# An antibody Fv against a DUF3319 domain-containing protein

A histidine sat among the alanines and lysines of a helix in the target, a DUF3319 domain-containing protein. Its ring offered both a hydrogen-bonding edge and a flat face. In the starting antibody Fv, the heavy-chain loops lay along this helix, while the light chain reached a neighbouring patch.

Target sequence: MAAATYRGFTLKTAGNSTDVWQVQIKNHTLSGSMPAVKKSIDWFCDTANIIDPKEFGSLGNKKETEGSPVQEDFHGYTLKNDNGNPNEWYCFFNGKLIKGGKLAMQKHIEAYLIAKQKAEQQQKK

Starting design: VH: QVQLVQSGAEVKKPGASVKVSCKASGYEFTDSYINWVRQAPGQGLEWMGEILIAVGLIAYDEKFQGRVTMTRDTSISTAYMELSRLRSDDTAVYYCARTDILDETSIDYWGQGTTVTVSS VL: DIQMTQSPSFLSASVGDRVTITCRASQSINNLLAWYQQKPEKAPKRLIYKASTLASGVPSRFSGSGSGTEFTLTISSLQPEDFATYYCQQGLQNPLTFGQGTKLEIK

Predicted starting complex, target first:
């Protein structure tokens, strides 16, 4: 059994597995790969909400064989890619996890920001 | 007043295709998604997919991938859903339904529905 | 996919009754839960979103509560026009998924 600390949370391996980690957040026990569990912790820290680690598409035995983690800031949103796969970008976007290609994600964010700016201008009237 | 008006009922044979239209009014069409949701007779609601109108980004439910095509024409504020290789279990009411891009977690307005009957 | 399970599937009640419908998610969906009302031969109508926010124009006798995996729709004093089928829906991730529905019959 191994343990780690991340952002004030204690992570432990489940049984004999070195690839399955667990964390307690509020009254939930979340399980997944170490990277996926850390992403659920980040989600909770950023939004105060719980998301299951499996929503990040990570499984046990995940390796960074194709590329290094990268991130890009785009209009105040952080776009991340952990493995270099061009279709596996992700972003914590307004309470939701969005995933996909970087350009599609950027277009999504731009459409939202345009709509938000229009709504704020109508409130000033 | 937000309004989604769909095309009329369709009767089709197995193997055919159907294309349903959804005309939006009363809001800025490009500030939304259009979802497509179907309901078989006596059954619940089944999400088929969505299109982000401003940029044409599409997500389909996996079970419809390869048979469904969602498009839009922003010049006439109209969304379309085409379902191919129809089977008798595709008999349902098909709804278009709006999601506000500013709140992407639920559907706030629904079209009246389009009945599609697939029979031999 | 996130499974949404409603209970009961069928409910019979009298005008003036307090009615409670429950929705359970197969995993946490935080507060991203919506409730819809569907009358026979009509499109659904949104009642509640984000678990507890009342949609515009919806009577205050409707309320929602819950977070995580357990959610409740309550009608505080049932009216004749509330005869309908009610659906919950999770909005956390695609594909959006609905509960199987609760048919409410008014006596």
């Amino acid at each position: 059994m191994a343990a780690a600390t991340y952002r004030g949370f204690t992570l432990k391996t489940a049984g004999n597995s070195t690839d399955v980690w667990q964390v307690q957040i509020k009254n939930h026990t979340l399980s997944g790969s170490m990277p996926a569990v850390k992403k659920s912790i980040d989600w909770f820290c950023d939004t105060a909400n719980i998301i299951d680690p499996k929503e990040f598409g990570s499984l046990g035995n995940k390796k960074e064989t194709e590329g290094s983690p990268v991130q890009e800031d785009f209009h105040g949103y952080t776009l991340k890619n952990d493995n270099g796969n061009p279709n596996e970008w992700y972003c914590f976007f307004n309470g939701k996890l969005i995933k996909g290609g970087k350009l599609a994600m950027q277009k999504h964010i731009e459409a939202y920001l345009i709509a938000k700016q229009k709504a704020e201008q109508q409130q000033k009237k | 007043q937000v309004q989604l008006v769909q095309s009329g009922a369709e009767v089709k044979k197995p193997g055919a295709s159907v294309k349903v239209s959804c005309k939006a009014s009363g809001y800025e069409f490009t500030d939304s998604y259009i979802n497509w949701v179907r309901q078989a007779p006596g059954q619940g609601l089944e999400w088929m997919g969505e299109i982000l109108i401003a940029v044409g980004l599409i997500a389909y439910d996996e079970k419809f991938q390869g048979r469904v095509t969602m498009t839009r024409d922003t010049s006439i504020s109209t969304a379309y859903m085409e379902l191919s290789r129809l089977r008798s279990d595709d008999t349902a009411v098909y709804y278009c339904a709006r999601t506000d891009i500013l709140d992407e977690t639920s559907i706030d307005y629904w079209g009246q529905g389009t009945t599609v009957t697939v029979s031999s | 996919d996130i499974q949404m399970t409603q209970s009961p599937s069928f409910l019979s009640a009298s005008v003036g009754d307090r009615v409670t419908i429950t929705c359970r998610a197969s995993q946490s969906i935080n507060n991203l839960l919506a409730w819809y009302q569907q009358k026979p031969e009509k499109a659904p109508k949104r009642l509640i979103y984000k678990a507890s926010t009342l949609a515009s124009g919806v009577p205050s006798r409707f309320s929602g509560s819950g977070s995580g995996t357990e959610f409740t729709l309550t009608i505080s004093s049932l009216q004749p026009e509330d005869f309908a089928t009610y659906y919950c829906q999770q909005g956390l991730q695609n594909p959006l998924t609905f509960g199987q529905g609760t048919k409410l019959e008014i006596k």

Every structure here was predicted, and every effect on binding was judged from those models rather than measured. The prefixes H: and L: mark the antibody's heavy and light chains, and residues without a prefix belong to the target. Numbering is sequential along each chain.

## 1. H:Asp31Val + L:Leu92Tyr

H:Asp31, in CDR-H1, rested against Ala115 and formed a salt bridge with Lys118. L:Leu92, in CDR-L3, only grazed Trp43, Ile51, Gly95 and Lys96. Consider this pair of edits, which tended to worsen predicted binding relative to the start.

The variant could not be placed reliably on the target. Removing the charge opposite Lys118 was one plausible cost, but neither edit could be blamed alone.

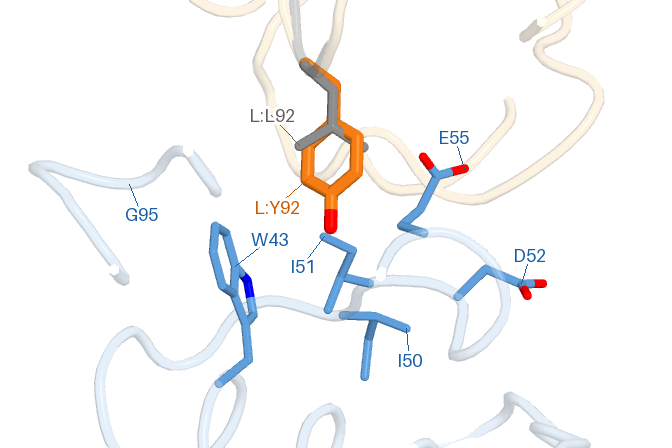
L:Leu92Tyr laid onto the earlier pose near Trp43, Ile51 and Gly95, with the old side chain gray, the new one orange and target residues blue. Each close-up shows one of several predicted models, with close polar atoms joined by dashes; the text follows the consensus of the predictions, so the two can differ.

## 2. H:Ile101Thr

H:Ile101, in CDR-H3, lay against Ala111 and Tyr112 on the helix. Put simply, this edit made the binder stick far less tightly in the prediction.

No trustworthy arrangement of the complex emerged. Threonine branches like isoleucine but carries a hydroxyl, which probably suited this nonpolar patch poorly. The start remained the best design so far.

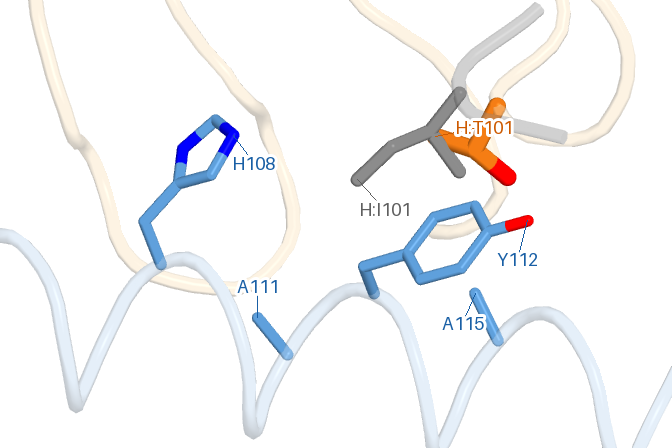
H:Ile101Thr beside His108, Ala111, Tyr112 and Ala115.

## 3. H:Leu57Phe + L:Asn30Ser

H:Leu57, in CDR-H2, touched Ala104. L:Asn30, in CDR-L1, met Asn49 and Ile50 and hydrogen-bonded to the Ile50 backbone. With both edits, the binder was expected to bind less tightly.

The phenylalanine kept Ala104 and reached Lys107, whereas the shorter serine lost the backbone bond and merely brushed Glu55. That loss may have outweighed the added contact, although the ring could also have been unfavorable.

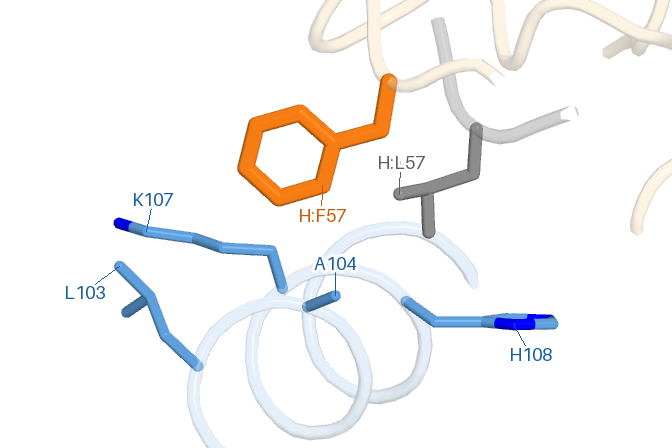
H:Leu57Phe beside Leu103, Ala104, Lys107 and His108.

## 4. H:Leu102Ile

H:Leu102, in CDR-H3, nestled among Tyr112, Ala115 and Lys116. Consider its exchange for isoleucine, which tended to weaken modelled binding.

Isoleucine touched the same residues, so the contacts did not explain the result. Moving the branch closer to the backbone may have altered the fit or strained the loop.

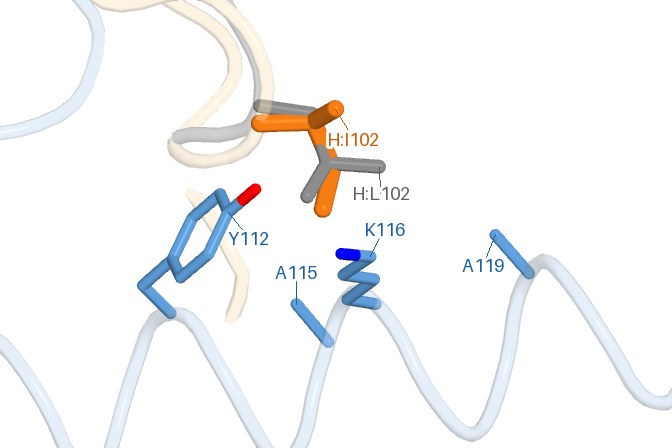
H:Leu102Ile with Tyr112, Ala115, Lys116 and Ala119.

## 5. L:Leu92Phe

L:Leu92 made only glancing contact with Trp43, Ile51, Gly95 and Lys96. Put simply, phenylalanine here was predicted to make the binder stick far more tightly.

The binder shifted, and L:Phe92 lay against the strand residue Leu97, with a hydrogen bond joining their backbones. L:Gln93 also met Leu97, and L:Leu32 met Lys96. Meanwhile, H:Val55 left Lys107, and L:Gln27 and L:Gln93 lost their hydrogen bonds to Glu55. The broad, flat ring probably helped seat CDR-L3 against the strand, repaying those losses. This became the best design so far.

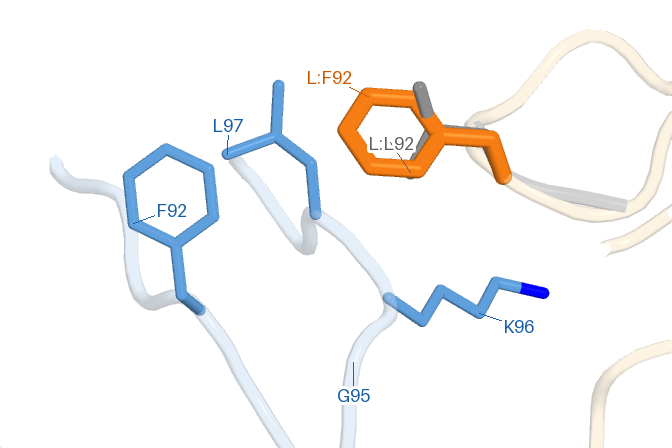
L:Leu92Phe with target residues Phe92, Gly95, Lys96 and Leu97, the old binder laid onto the new pose.

## 6. H:Gly56Gln + H:Ile101Tyr

H:Gly56, in CDR-H2, skimmed Asp46 and Thr47, while H:Ile101 still covered Ala111 and Tyr112. With these edits, the binder was expected to bind far less tightly than the best design so far.

The glutamine found no consistent partner, and the tyrosine lay on Ala111 and Ala115. The ring may have been too bulky so close to the helix, or CDR-H2 may have needed glycine's flexibility. The pair could not separate these explanations.

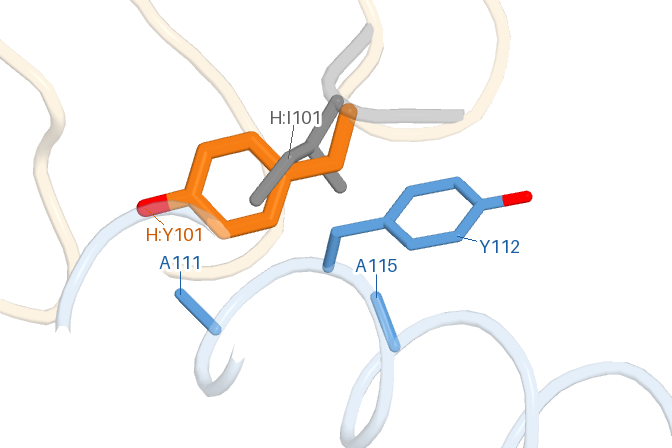
H:Ile101Tyr beside Ala111, Tyr112 and Ala115.

## 7. H:Glu104Ile

H:Glu104, in CDR-H3, touched and hydrogen-bonded to His108, and its backbone bonded to Lys96. Consider isoleucine in its place, which tended to improve predicted binding.

H:Ile104 gave up those bonds and settled against Phe93 and Lys96. H:Tyr33 gained close contact with His108, H:Leu52 reached Ala111, and L:Leu32 moved from Lys96 to Gly95. Burying a carboxylate means stripping away water, so a hydrocarbon probably sat more cheaply here. The edit was carried forward alongside L:Leu92Phe.

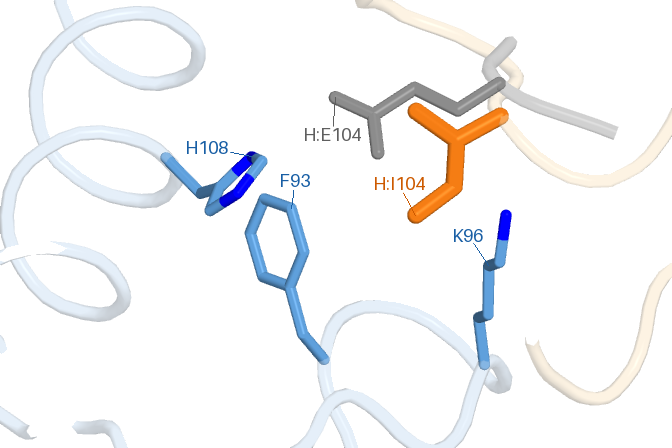
H:Glu104Ile among Phe93, Lys96 and His108.

## 8. H:Leu57Arg + H:Ile104Phe

H:Leu57 rested on Ala104 and His108, and H:Ile104 on Phe93 and Lys96. Put simply, the two edits made the modelled binder stick less tightly.

The antibody adopted a different pose, with the arginine forming a salt bridge to Glu110 and the phenylalanine meeting Ala104, Lys107 and His108. One or both larger side chains may have fitted the previous arrangement poorly. Neither edit was kept.

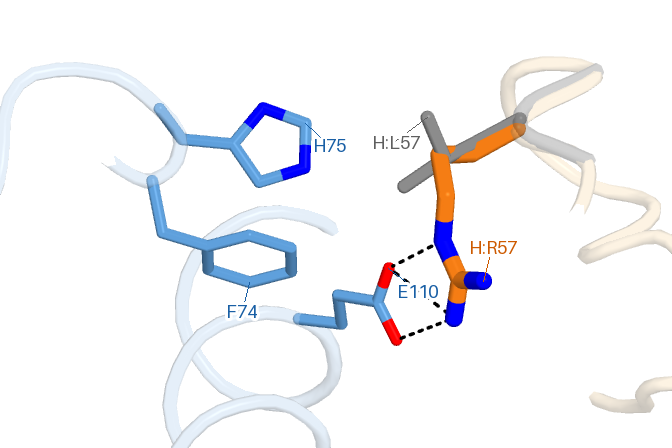
H:Leu57Arg with Phe74, His75 and Glu110, the old binder laid onto the new pose.

## 9. H:Gly56Asp

H:Gly56 had no lasting contact with the target in the best design so far. With aspartate there, the binder was expected to bind less tightly.

The aspartate found no partner either, but the binder moved. H:Leu52 left Ala111, and L:Asn94 lost a hydrogen bond to Lys96, while the H:Ile104 backbone gained one. The effect was probably indirect, since glycine permits loop shapes that other residues resist.

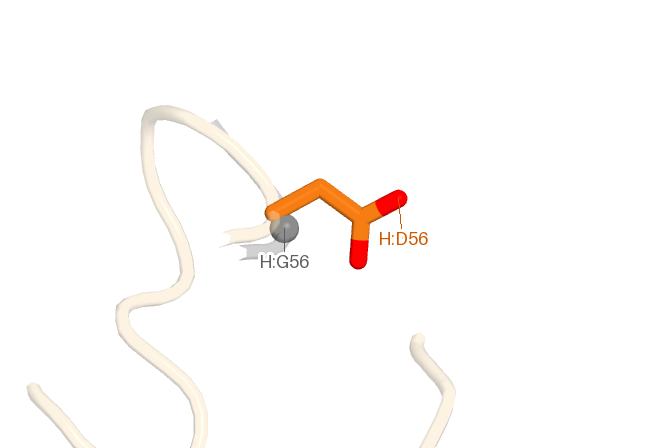
H:Gly56Asp, the old binder laid onto the new pose, with no target residue near enough to draw.

## 10. L:Leu32Ser + L:Leu96Tyr

L:Leu32, in CDR-L1, leaned on Gly95, and L:Leu96, in CDR-L3, scarcely reached the target's Lys96. Consider these edits together, which tended to improve computed binding.

The serine hydrogen-bonded to the Gly95 backbone, and the tyrosine both lay against Lys96 and hydrogen-bonded to it. H:Ile104 gained Asn94 and H:Thr105 gained Gly95, though L:Gln93 left Leu97. Hydroxyl groups probably matched the exposed backbone and lysine better than leucines had. Their separate contributions were unknown, and both edits entered the best design so far.

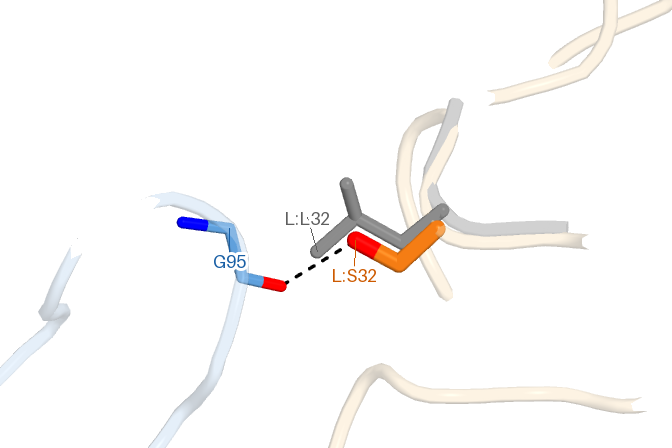
L:Leu32Ser beside Gly95, the old binder laid onto the new pose.

## 11. L:Asn30Leu

L:Asn30 formed a hydrogen bond to the Ile50 backbone. Put simply, leucine left the binder sticking about as before in the prediction.

The leucine lost that bond but touched the target's Phe92. A nonpolar contact seemed to compensate for a polar one, and the edit was not carried forward.

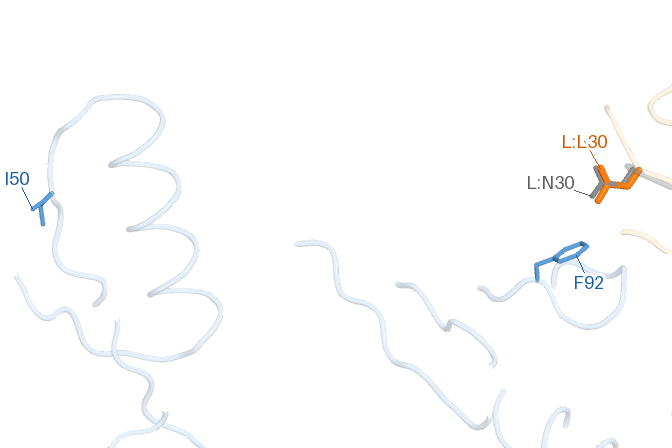
L:Asn30Leu with target residues Ile50 and Phe92.

## 12. L:Phe92Ile + L:Asn94Phe

L:Phe92 lay against the target's Phe92 and Leu97 and shared a backbone hydrogen bond with Leu97. Nearby in CDR-L3, L:Asn94 hydrogen-bonded to Lys96. With these edits, the binder was expected to bind far less tightly.

The isoleucine only brushed Gly95 and Lys96, and the new phenylalanine touched Lys96 without bonding to it. Losing the hold on the strand probably mattered, in keeping with design 5, but the lost lysine bond could also have contributed.

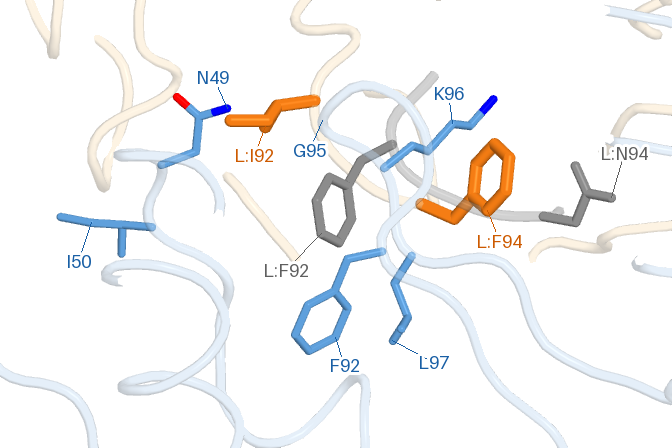
L:Phe92Ile + L:Asn94Phe with target residues Phe92, Gly95, Lys96 and Leu97.

## 13. L:Tyr96Phe

L:Tyr96 rested against Lys96 and hydrogen-bonded to it. Consider the removal of its hydroxyl, which tended to leave predicted binding about where it was.

Phenylalanine kept the contact without the bond, suggesting that whatever this position contributed came mainly from the ring. The best design so far retained tyrosine.

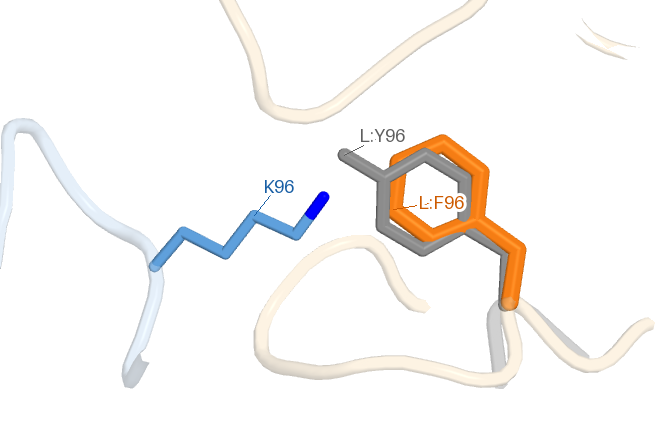
L:Tyr96Phe beside the target's Lys96.

## 14. H:Asp31Trp + L:Ser28Asn

H:Asp31 touched Ala115 and paired with Lys118, while L:Ser28, in CDR-L1, grazed His28, Ile50 and Asp52. Put simply, this pair made the binder stick far less tightly in the model.

Tryptophan covered Ala115 and Lys118 but could form no salt bridge, and the asparagine had no regular partner. H:Leu52 also left Ala111, and H:Ile104 left Asn94. As in design 1, losing the acid was a plausible cause that the pairing left unproven.

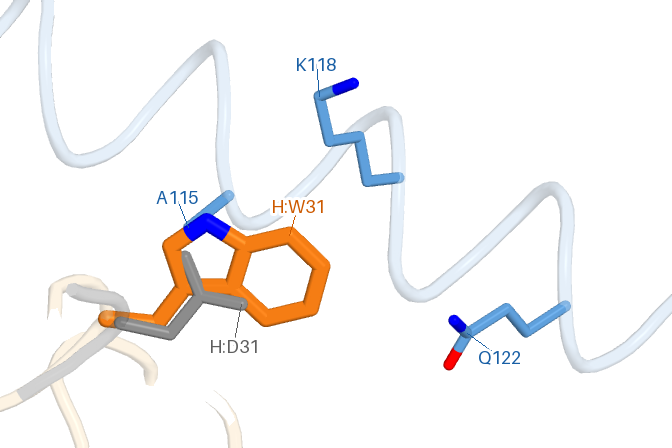
H:Asp31Trp beside Ala115, Lys118 and Gln122.

## 15. L:Gly91Tyr

L:Gly91, in CDR-L3, lay just within reach of Gly95 and Lys96. With tyrosine there, the binder was expected to bind far less tightly.

The complex was too uncertain for its contacts to be read. A large ring where there had been no side chain may have crowded the target or distorted the loop carrying L:Phe92.

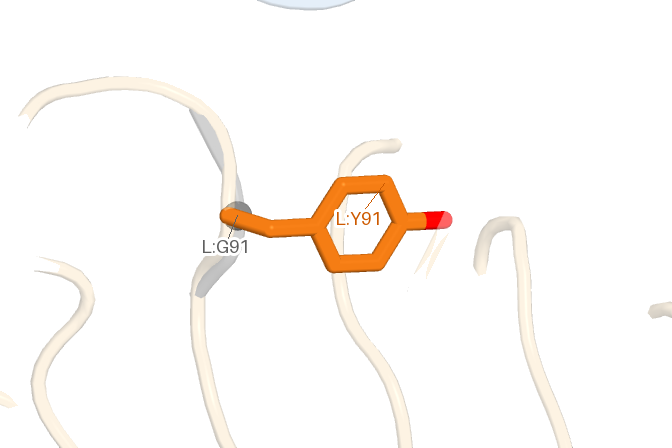
L:Gly91Tyr laid onto the earlier pose, with no target residue near enough to draw.

## 16. H:Tyr33Glu

H:Tyr33, in CDR-H1, pressed against His108 and hydrogen-bonded to it. Consider glutamate here, which tended to worsen computed binding.

Glutamate preserved a hydrogen bond but lost the close packing. H:Asp31 also parted from Ala115, H:Leu52 from Ala111, and H:Ile104 from Asn94. The tyrosine ring probably both covered the histidine and supported the surrounding loops.

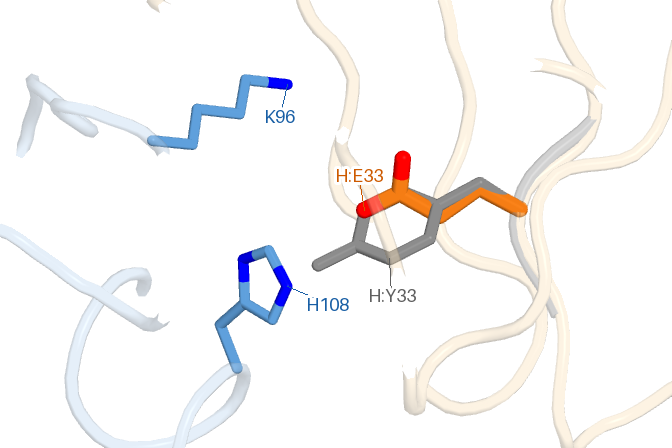
H:Tyr33Glu with Lys96 and His108, the old binder laid onto the new pose.

## 17. H:Ile101Val

H:Ile101 sat against Ala111 and Tyr112. Put simply, valine was predicted to leave the binder sticking much as before, and isoleucine stayed.

Valine kept only Ala111, so the Tyr112 contact seemed dispensable here. Because valine and threonine are nearly the same shape, this pointed to polarity as the problem in design 2.

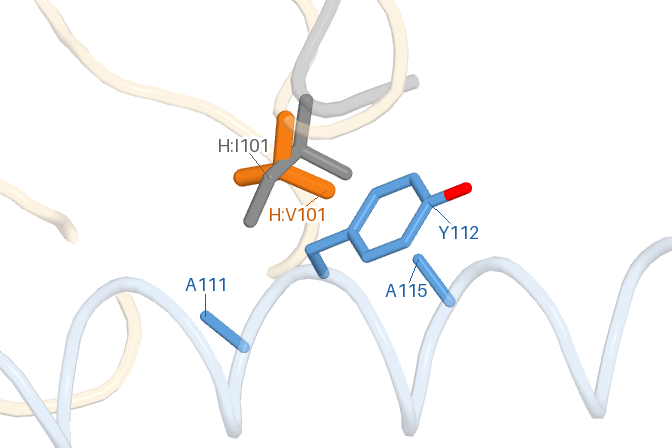
H:Ile101Val beside Ala111, Tyr112 and Ala115.

## The overall best design

Design 10 ranked best, with far better predicted binding than the start and a confidently modelled interface. It carried H:Glu104Ile + L:Leu32Ser + L:Leu92Phe + L:Leu96Tyr.

Final design: VH: QVQLVQSGAEVKKPGASVKVSCKASGYEFTDSYINWVRQAPGQGLEWMGEILIAVGLIAYDEKFQGRVTMTRDTSISTAYMELSRLRSDDTAVYYCARTDILDITSIDYWGQGTTVTVSS VL: DIQMTQSPSFLSASVGDRVTITCRASQSINNSLAWYQQKPEKAPKRLIYKASTLASGVPSRFSGSGSGTEFTLTISSLQPEDFATYYCQQGFQNPYTFGQGTKLEIK

Its model also showed a salt bridge from H:Glu50 to Lys96, renewed hydrogen bonds from L:Gln27 and L:Gln93 to Glu55, and framework hydrogen bonds from L:Ser67 to Asn27 and from the L:Gly68 backbone to His28.

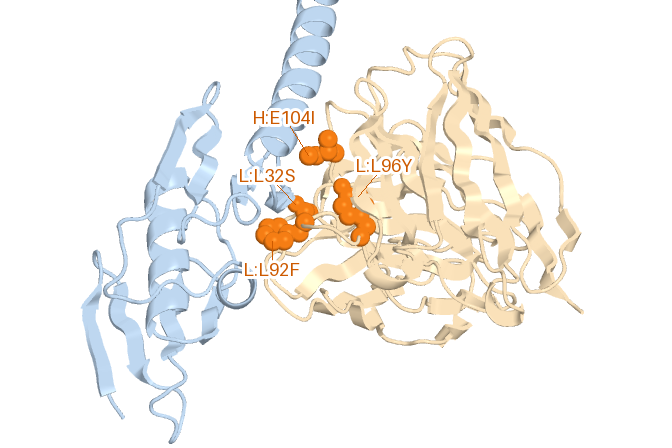
The whole final complex, with the target pale blue, the binder pale orange and side chains that differ from the start as orange spheres.

## What this target wants from a binder

Along the target's strands and loop from Phe92 to Leu97, the predictions favored phenylalanine at L:92 most clearly, and isoleucine over glutamate at H:104. They also favored a small polar residue at L:32 together with an aromatic ring at L:96, whose hydroxyl was optional.

Along the helix, they favored tyrosine at H:33 against His108, a compact nonpolar isoleucine or valine at H:101, and leucine over isoleucine at H:102. Aspartate at H:31 opposite Lys118 and leucine at H:57 also looked worth keeping, though that evidence came only from paired edits.

The predictions argued against a polar side chain at H:101, an acid at H:33 or H:104, and replacing the glycines at H:56 and L:91, which appeared to matter despite making little or no contact with the target.